The target is a YdhG-like domain-containing protein from Asanoa.

Target sequence: MRPVDTAVEPFLAAVADERRRADARALSALMAEVSGEPPALWAAGIVGFGTYHYRYESGREGDAPLVGFAPRKTQLVVYLVGGYEERYPQTLARLGPHKTGKGCLYLKRLADVDEGALRELIDRTVRVHRG

Starting minibinder: SPKRAKIIDASWPFLLGLLIYLPEKFEKAYKKTKSKKIKKRMLKAMDRLEKNIIAAMDYLAAQ

Predicted starting complex, target first:
Amino acid sequence: MRPVDTAVEPFLAAVADERRRADARALSALMAEVSGEPPALWAAGIVGFGTYHYRYESGREGDAPLVGFAPRKTQLVVYLVGGYEERYPQTLARLGPHKTGKGCLYLKRLADVDEGALRELIDRTVRVHRG
Amino acid sequence: SPKRAKIIDASWPFLLGLLIYLPEKFEKAYKKTKSKKIKKRMLKAMDRLEKNIIAAMDYLAAQ
Repeated sequence: MRPVDTAVEPFLAAVADERRRADARALSALMAEVSGEPPALWAAGIVGFGTYHYRYESGREGDAPLVGFAPRKTQLVVYLVGGYEERYPQTLARLGPHKTGKGCLYLKRLADVDEGALRELIDRTVRVHRG
Repeated sequence: SPKRAKIIDASWPFLLGLLIYLPEKFEKAYKKTKSKKIKKRMLKAMDRLEKNIIAAMDYLAAQ
């Protein structure tokens, strides 16, 4: 995927549900802090932080954010590509309510999760892509 | 409707997971393929598939 020229702030402001909008803003601030990167809007409504380039043996290549998220209507989808779902079972056990998926973590409310555990998952994912 | 909202809510992250997962599977199949002609078609098909998945995700994000 690639970043788009659309500004992030109007996208976040347009999140209709007040609680999800507040959580999206808080998650954006957390990811910016942990990654050291500003938010940017990517395709498909993903708010991404930083960029890494990937090249496959086939010659296919592209860019992806180090970490990111998407505020969906009923949940926050946290973009954590790099194997978090298999690598950090102890961190996930501390996190609180969530669902796992391939490269995605699903949260209902930030207030319901352990911020330290979430911060660890974000930090670990950034480090996977930076080397 | 609540049912439609649940399907949309599940479909977007499923498609994201597919975008994350498919490149690994594609690379494995590509490496095993001997025919240059088939390899070229595989690259075009994968490019089209990824573009279609992203377009579907953009549509779902607007719902």

All structures and binding outcomes here are computer predictions, not measurements.

## Mutant 1: Tyr30Asn

Tyr30, in the binder's first helix, rests against target Ser58. If it is replaced by asparagine, binding is likely to be poorer, so the starting design remains the incumbent. Asn30 still reaches Ser58, but a small polar amide probably covers this patch less well than a broad aromatic ring.

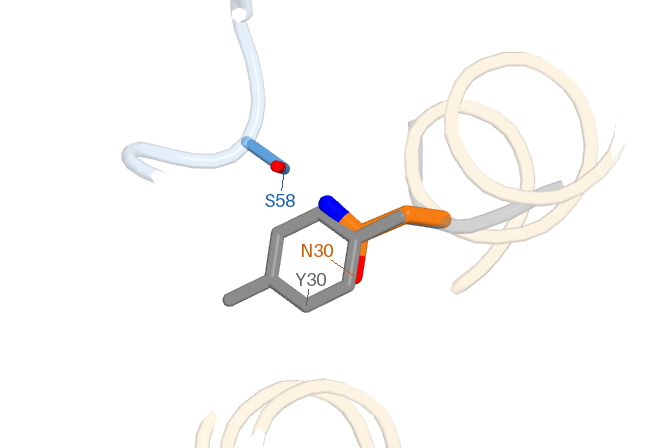
Tyr30Asn beside target Ser58, with the old side chain in gray, the new one in orange and target residues in blue. Dashes in these pictures mark polar contacts in a single prediction; the discussion ignores those that don't recur across predictions.

## Mutant 2: Tyr30Phe

This replacement removes only the hydroxyl from the binder ring that lies on target Ser58. As a result of Tyr30Phe, predicted affinity holds, and the incumbent stays. Phe30 makes the same contact, which suggests that the ring matters more than the hydroxyl.

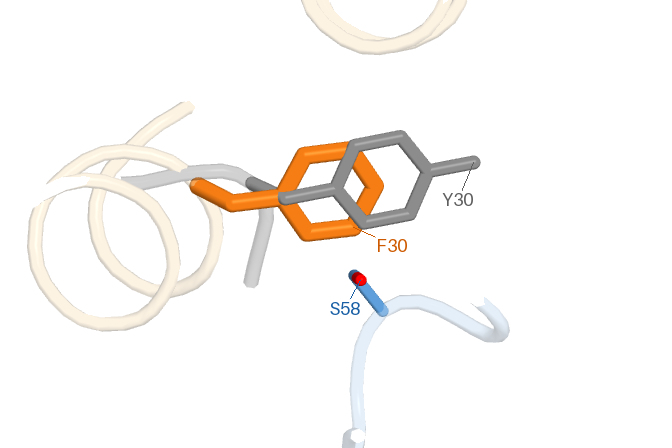
Tyr30Phe next to target Ser58.

## Mutant 3: Ala61Gln

Ala61, near the end of the binder's second helix, only grazes target Ala44 and Arg72. The Ala61Gln variant is predicted to be about as good a binder as the incumbent and is not kept. Gln61 reaches target Phe11, Ala44 and Gly45 and hydrogen bonds to Arg72. However, the backbone of binder Gln63 loses its hydrogen bond to target Lys73, which may cancel the gain.

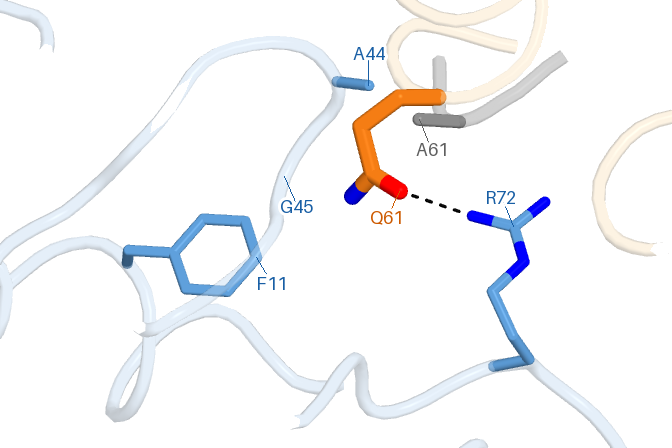
Ala61Gln with target Phe11, Ala44, Gly45 and Arg72.

## Mutant 4: Ala61Asn

A shorter amide takes the place of the same binder alanine, at the edge of target Ala44 and Arg72. If Ala61Asn is made, binding is likely to be comparable, and the alanine stays. Asn61 hydrogen bonds to Arg72 and the Ala44 backbone, while the bond from binder Gln63 to target Lys73 again disappears. Both amides seem to trade one interaction for others.

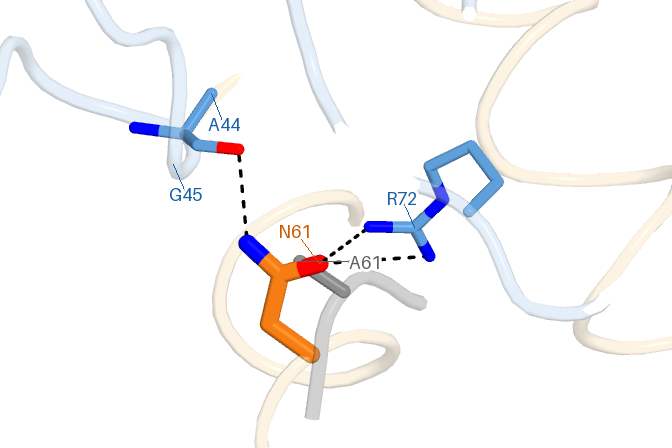
Ala61Asn with target Ala44, Gly45 and Arg72.

## Mutant 5: Leu16Trp, Glu27Asp, Leu43Tyr, Ile54Arg

In the binder's first helix, Leu16 sits on target Tyr79 and Cys104, and Glu27 lies against Tyr56 while hydrogen bonding to Ser58. In the second, Leu43 touches target Arg60 and Ile54 touches Met1. As a result of the four replacements, predicted affinity falls sharply, and they are dropped. The model finds no reliable binding arrangement. Tryptophan may crowd the leucine's site, or aspartate may fall short of Ser58, but no single replacement can be blamed.

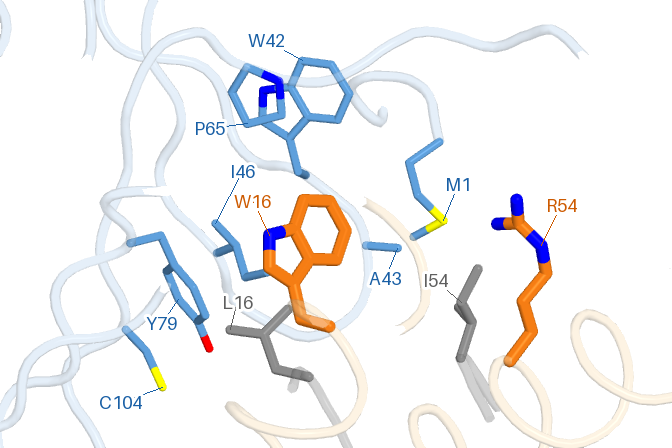
Leu16Trp and Ile54Arg, with target residues including Met1, Ile46, Tyr79 and Cys104.

## Mutant 6: Leu19Tyr, Tyr21Glu, Lys39Arg, Ala61Gln

Binder Leu19 brushes target Met1, Tyr21 leans on Lys102, Lys39 has no stable partner, and Ala61 skims Ala44 and Arg72. This variant is predicted to bind the target better than the incumbent and takes its place, carrying all four replacements forward.

Gln61 contacts Ala44 and Gly45 and hydrogen bonds to Arg72, again with the loss of binder Gln63's bond to target Lys73. Tyr19 and Arg39 add no firm contact. Glu21 stays against Lys102, where its negative charge may help. Ala61Gln was neutral alone, so the gain presumably involves the other replacements, but it cannot be assigned to any one.

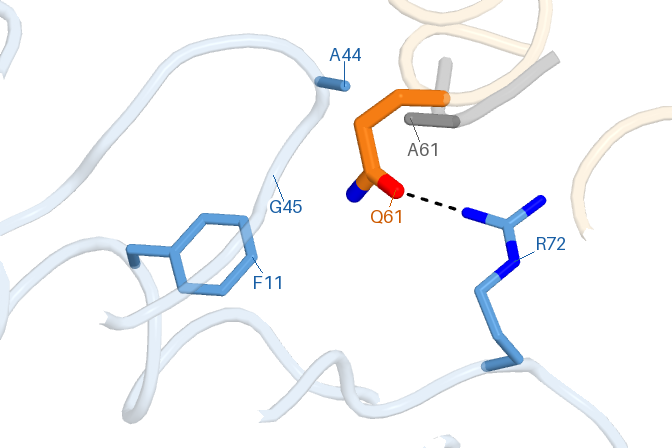
Ala61Gln with target Phe11, Ala44, Gly45 and Arg72.

## Mutant 7: Tyr30Thr

The binder's Tyr30 still covers target Ser58. If threonine is put there, binding is likely to be much poorer, so the tyrosine is retained. Thr30 hardly reaches Ser58. Binder Glu27 also loses a salt bridge to target Arg60, although binder Lys31 gains one to target Glu57. As with asparagine, the missing ring is a likely cause, and threonine's branched side chain is also a poor fit for a helix.

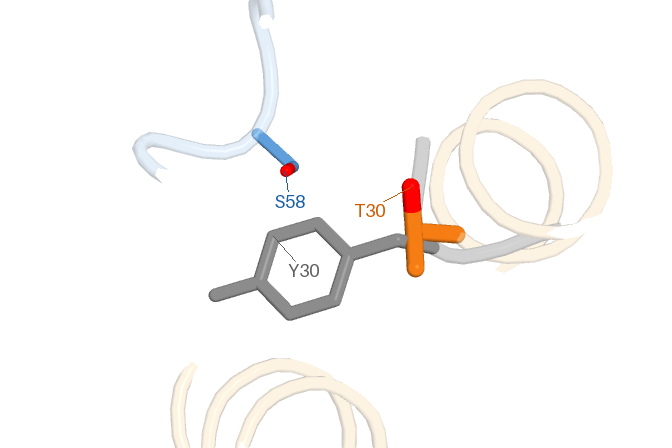
Tyr30Thr next to target Ser58.

## Mutant 8: Gly17Glu

Gly17, midway along the binder's first helix, has no side chain and no lasting contact with the target. As a result of Gly17Glu, predicted affinity increases, and this mutant becomes the incumbent.

Glu17 lies against target Gly101, Lys102 and Cys104 and hydrogen bonds to Tyr106 and the Lys102 backbone. Binder Leu16 gains contacts with target Ile46 and Tyr79, and binder Lys31 with target Glu57. The glutamate appears to fill an empty space and offer its carboxylate to hydrogen bond donors there. Removing a glycine may also steady the helix.

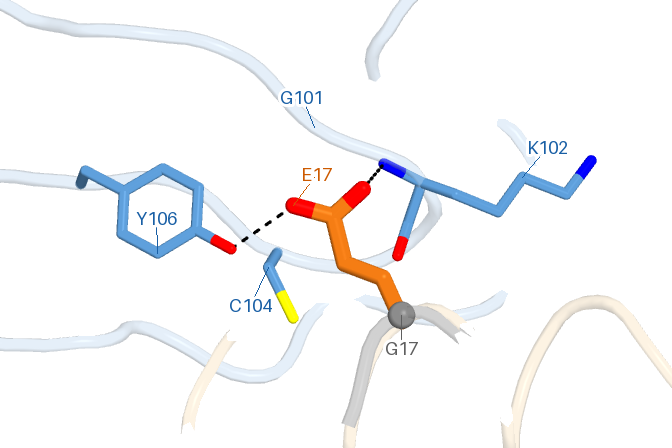
Gly17Glu with target Gly101, Lys102, Cys104 and Tyr106.

## Mutant 9: Tyr30Phe

Binder Tyr30, on target Ser58, is changed to phenylalanine again, now in the Glu17 background. The variant is predicted to bind about as well as the incumbent, which stays. Phe30 keeps the Ser58 contact, though binder Lys31 leaves target Glu57. The hydroxyl once more looks dispensable.

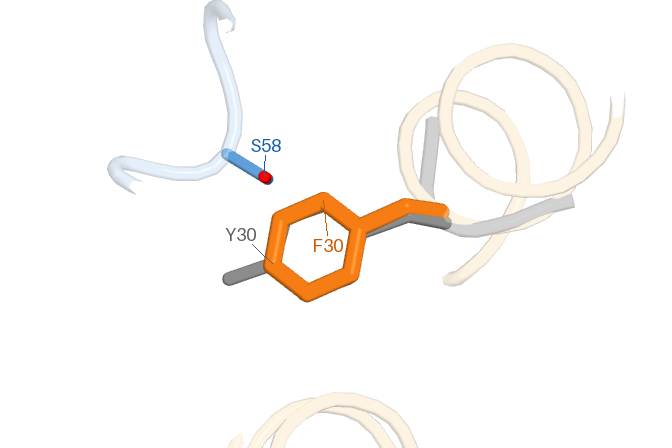
Tyr30Phe beside target Ser58.

## Mutant 10: Glu17Asn

Binder Glu17 touches target Gly101, Lys102 and Cys104, with hydrogen bonds to Lys102 and Tyr106. If Glu17Asn is made, binding is likely to be poorer, and the glutamate is kept. Asn17 retains only the bond to Tyr106. Binder Leu16 also loses target Ile46, and binder Lys31 loses target Glu57. Shorter and uncharged, asparagine apparently cannot span the gap between Tyr106 and the Lys102 loop.

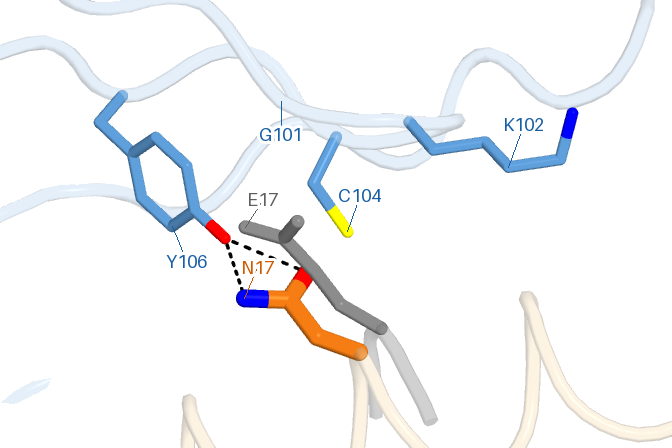
Glu17Asn with target Gly101, Lys102, Cys104 and Tyr106.

## Mutant 11: Glu17Tyr, Tyr19Leu, Glu21Asn, Ala62Asn

Binder Glu17 links target Lys102 and Tyr106, Tyr19 grazes Met1 and Tyr54, Glu21 rests on Lys102, and Ala62 has no regular partner. As a result of these replacements, predicted affinity drops steeply, and none is adopted.

Tyr17 and Asn62 find no stable contact, while Leu19 touches Met1 and Asn21 stays on Lys102. Binder Gln61 gains target Phe11, but binder Pro13 loses target Tyr106, and binder Leu16 loses Ile46 and Tyr79. Losing Glu17's hydrogen bonds is a plausible contributor, given the previous mutant, although this combination does not isolate it.

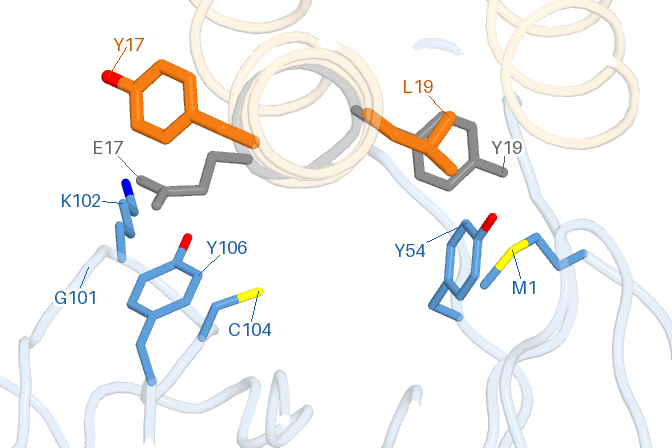
Glu17Tyr and Tyr19Leu with target Met1, Tyr54, Gly101, Lys102, Cys104 and Tyr106.

## Mutant 12: Pro13Ser

Pro13 lies within the binder's first helix, against target Tyr106. The Pro13Ser variant is predicted to be a better binder than the incumbent and succeeds it.

Ser13 keeps the Tyr106 contact, and the differences appear elsewhere. Binder Ala5 and Asp9 now touch target Lys73, and Asp9 forms a salt bridge with Arg72. Binder Trp12, Glu21 and Lys31 give up contacts with target Ala44, Lys102 and Glu57, respectively. Proline lacks the backbone NH needed for helical hydrogen bonding, so removing it may let the start of the helix settle against the target's Arg72 loop.

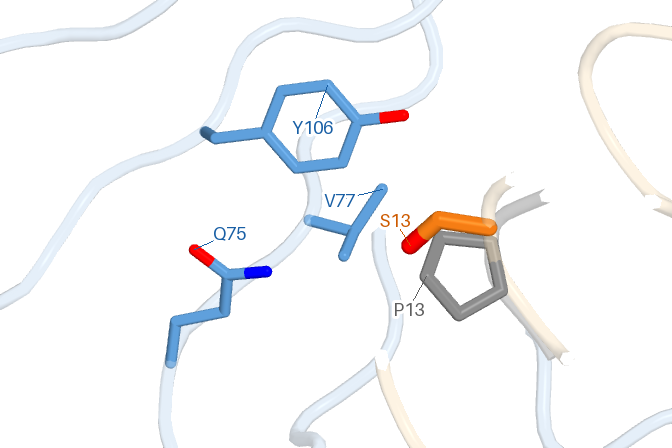
Pro13Ser with target Gln75, Val77 and Tyr106.

## Mutant 13: Asp9Tyr, Glu27Val, Asp58Pro, Gln61Met

Binder Asp9 forms a salt bridge with target Arg72 and hydrogen bonds to Lys73 and Thr74. Glu27 touches target Tyr56 and bonds to Ser58 and Arg60. Asp58 hydrogen bonds to the target's Ala44 backbone, and Gln61 to Arg72 while touching Ala44 and Gly45. If all four are replaced, binding is likely to be far poorer, so the incumbent stands.

No dependable complex is predicted. The mutant removes polar anchors across the interface and puts a proline in the second helix, and any of these could contribute.

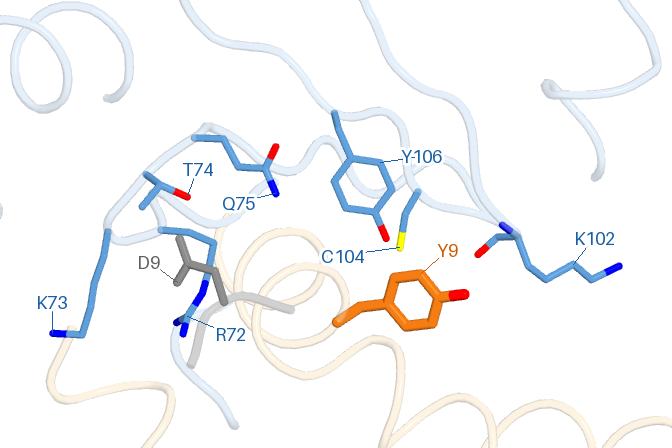
Asp9Tyr, with the mutant laid onto the incumbent's pose, near target residues including Arg72, Lys73 and Thr74.

## Mutant 14: Ala5Leu, Asp9Gln, Glu27Asn, Gln61Met

Binder Ala5 touches target Lys73, Asp9 grips Arg72 through Thr74, Glu27 bonds to Ser58 and Arg60, and Gln61 bonds to Arg72. As a result of this set, predicted affinity decreases, and the incumbent is unchanged.

Leu5 reaches Lys73 and Thr74. Gln9 touches Arg72 and Thr74 but bonds only to Arg72, Asn27 merely rests on target Tyr56, and Met61 touches Ala44 and Gly45 without a hydrogen bond. Among other shifts, binder Lys31 gains a salt bridge to target Glu57, and binder Trp12 loses target Ile46. The lost charge pairs and hydrogen bonds probably outweigh the gains, though the individual effects are unresolved.

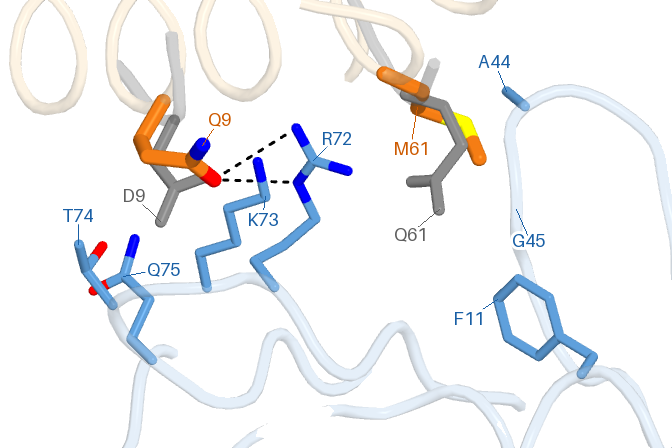
Asp9Gln and Gln61Met, with target residues including Ala44, Gly45, Arg72, Lys73 and Thr74.

## Mutant 15: Lys6Met

Lys6, early in the binder's first helix, makes only glancing contact with target Thr74. The Lys6Met variant is predicted to match the incumbent and is not carried forward. Met6 is just as peripheral, which may explain why the charge makes little difference.

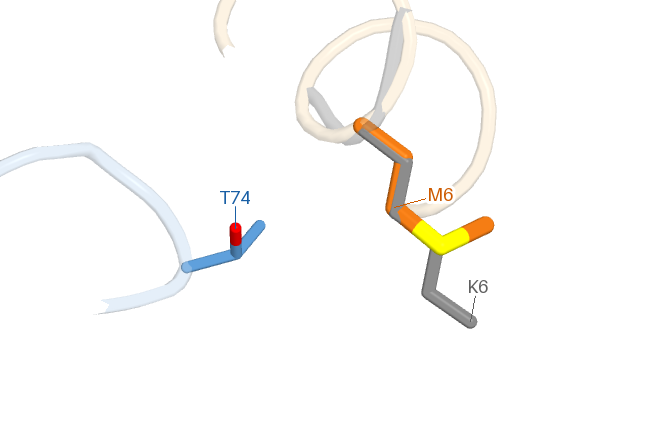
Lys6Met near target Thr74.

## Mutant 16: Met57Ile

Met57, in the binder's second helix, rests on target Ala44. If Met57Ile is made, binding is likely to be comparable, and the methionine stays. Ile57 keeps that contact, although binder Trp12 loses target Ile46. Either hydrophobic shape seems adequate to cover the small alanine.

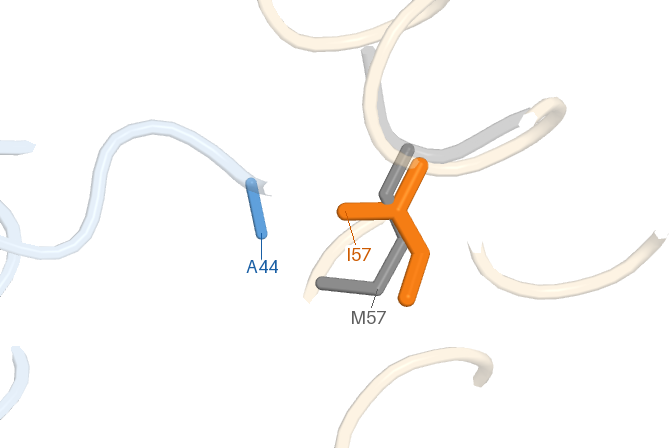
Met57Ile against target Ala44.

## Mutant 17: Leu43Trp

Binder Leu43 lies against target Arg60. As a result of Leu43Trp, predicted affinity holds, so the incumbent remains. Trp43 spreads over target Ser58, Gly59 and Arg60. Binder Asp47 gains a salt bridge to Arg60 as Glu27 loses its own, and smaller shifts occur elsewhere. The larger ring appears to rearrange this region without a net benefit.

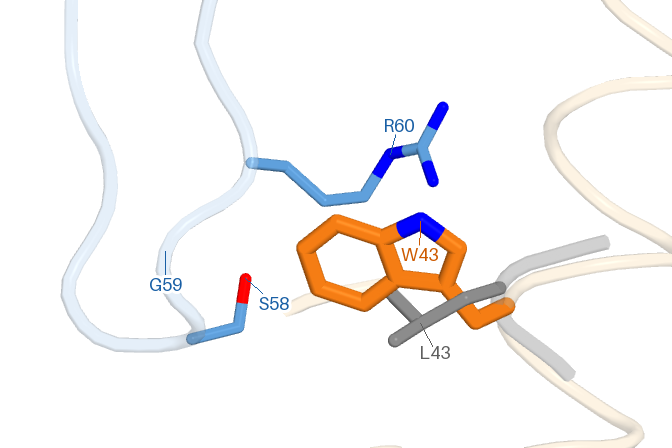
Leu43Trp with target Ser58, Gly59 and Arg60.

## Mutant 18: Ile20Thr

Ile20, in the binder's first helix, nestles among target Tyr79, Val81, Lys102 and Gly103. The Ile20Thr variant is predicted to be about as good a binder as the incumbent and is not adopted. Thr20 still touches Val81 and Lys102 and hydrogen bonds to Tyr79, while binder Glu21 regains Lys102. The new bond may make up for the smaller hydrophobic surface.

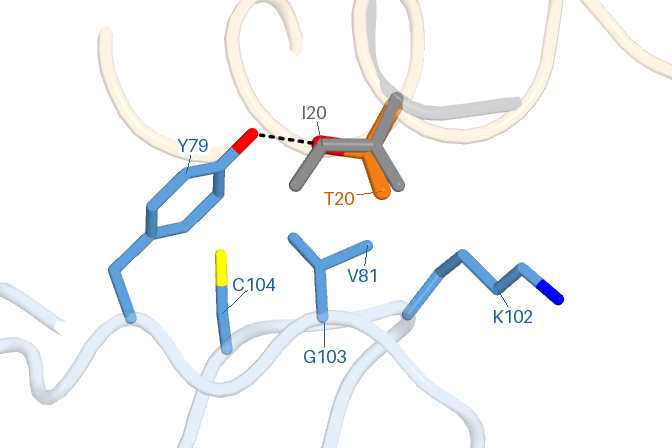
Ile20Thr with target Tyr79, Val81, Lys102, Gly103 and Cys104.

## The final design

The best design overall is mutant 12, which carries Pro13Ser, Gly17Glu, Leu19Tyr, Tyr21Glu, Lys39Arg and Ala61Gln. It is predicted to bind far better than the starting design, and its interface is modelled with confidence.

Final sequence: SPKRAKIIDASWSFLLELYIELPEKFEKAYKKTKSKKIRKRMLKAMDRLEKNIIAAMDYLQAQ

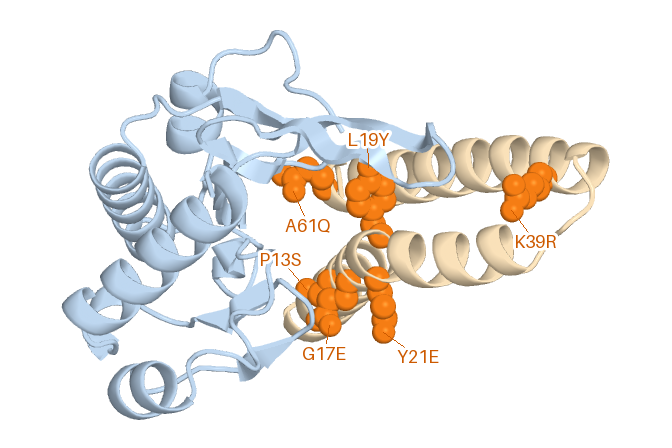
The final complex, with the target in pale blue, the binder in pale orange and side chains that differ from the start as orange spheres.

## What the target wants

The predictions favor a first helix with a hydrophobic center. Binder Trp12 covers target Ile46, Ala70, Arg72 and Val77, and Leu16 covers Ile46, Tyr79 and Cys104, though neither was varied alone. Position 20 accepts isoleucine or threonine against target Tyr79 and Val81.

Acidic side chains are favored around this center. The clearest case is binder Glu17, which reaches both target Tyr106 and the Lys102 backbone. Binder Asp9 engages target Arg72 through Thr74, and Glu27 engages Ser58 and Arg60, but the evidence for these two comes from contacts and combined replacements. Binder position 13 does better with serine than proline, and position 30 prefers an aromatic ring over target Ser58.

In the second helix, binder Glu50 pairs with target Arg60, and Asp58 bonds to the target's Ala44 backbone. Binder positions 43, 57 and 61 tolerate the single replacements tried, as does position 6 in the first helix, and extra contacts alone bring no predicted gain there.

The predictions argue against small polar residues at binder position 30, glycine or asparagine at 17, and removing several acidic anchors at once.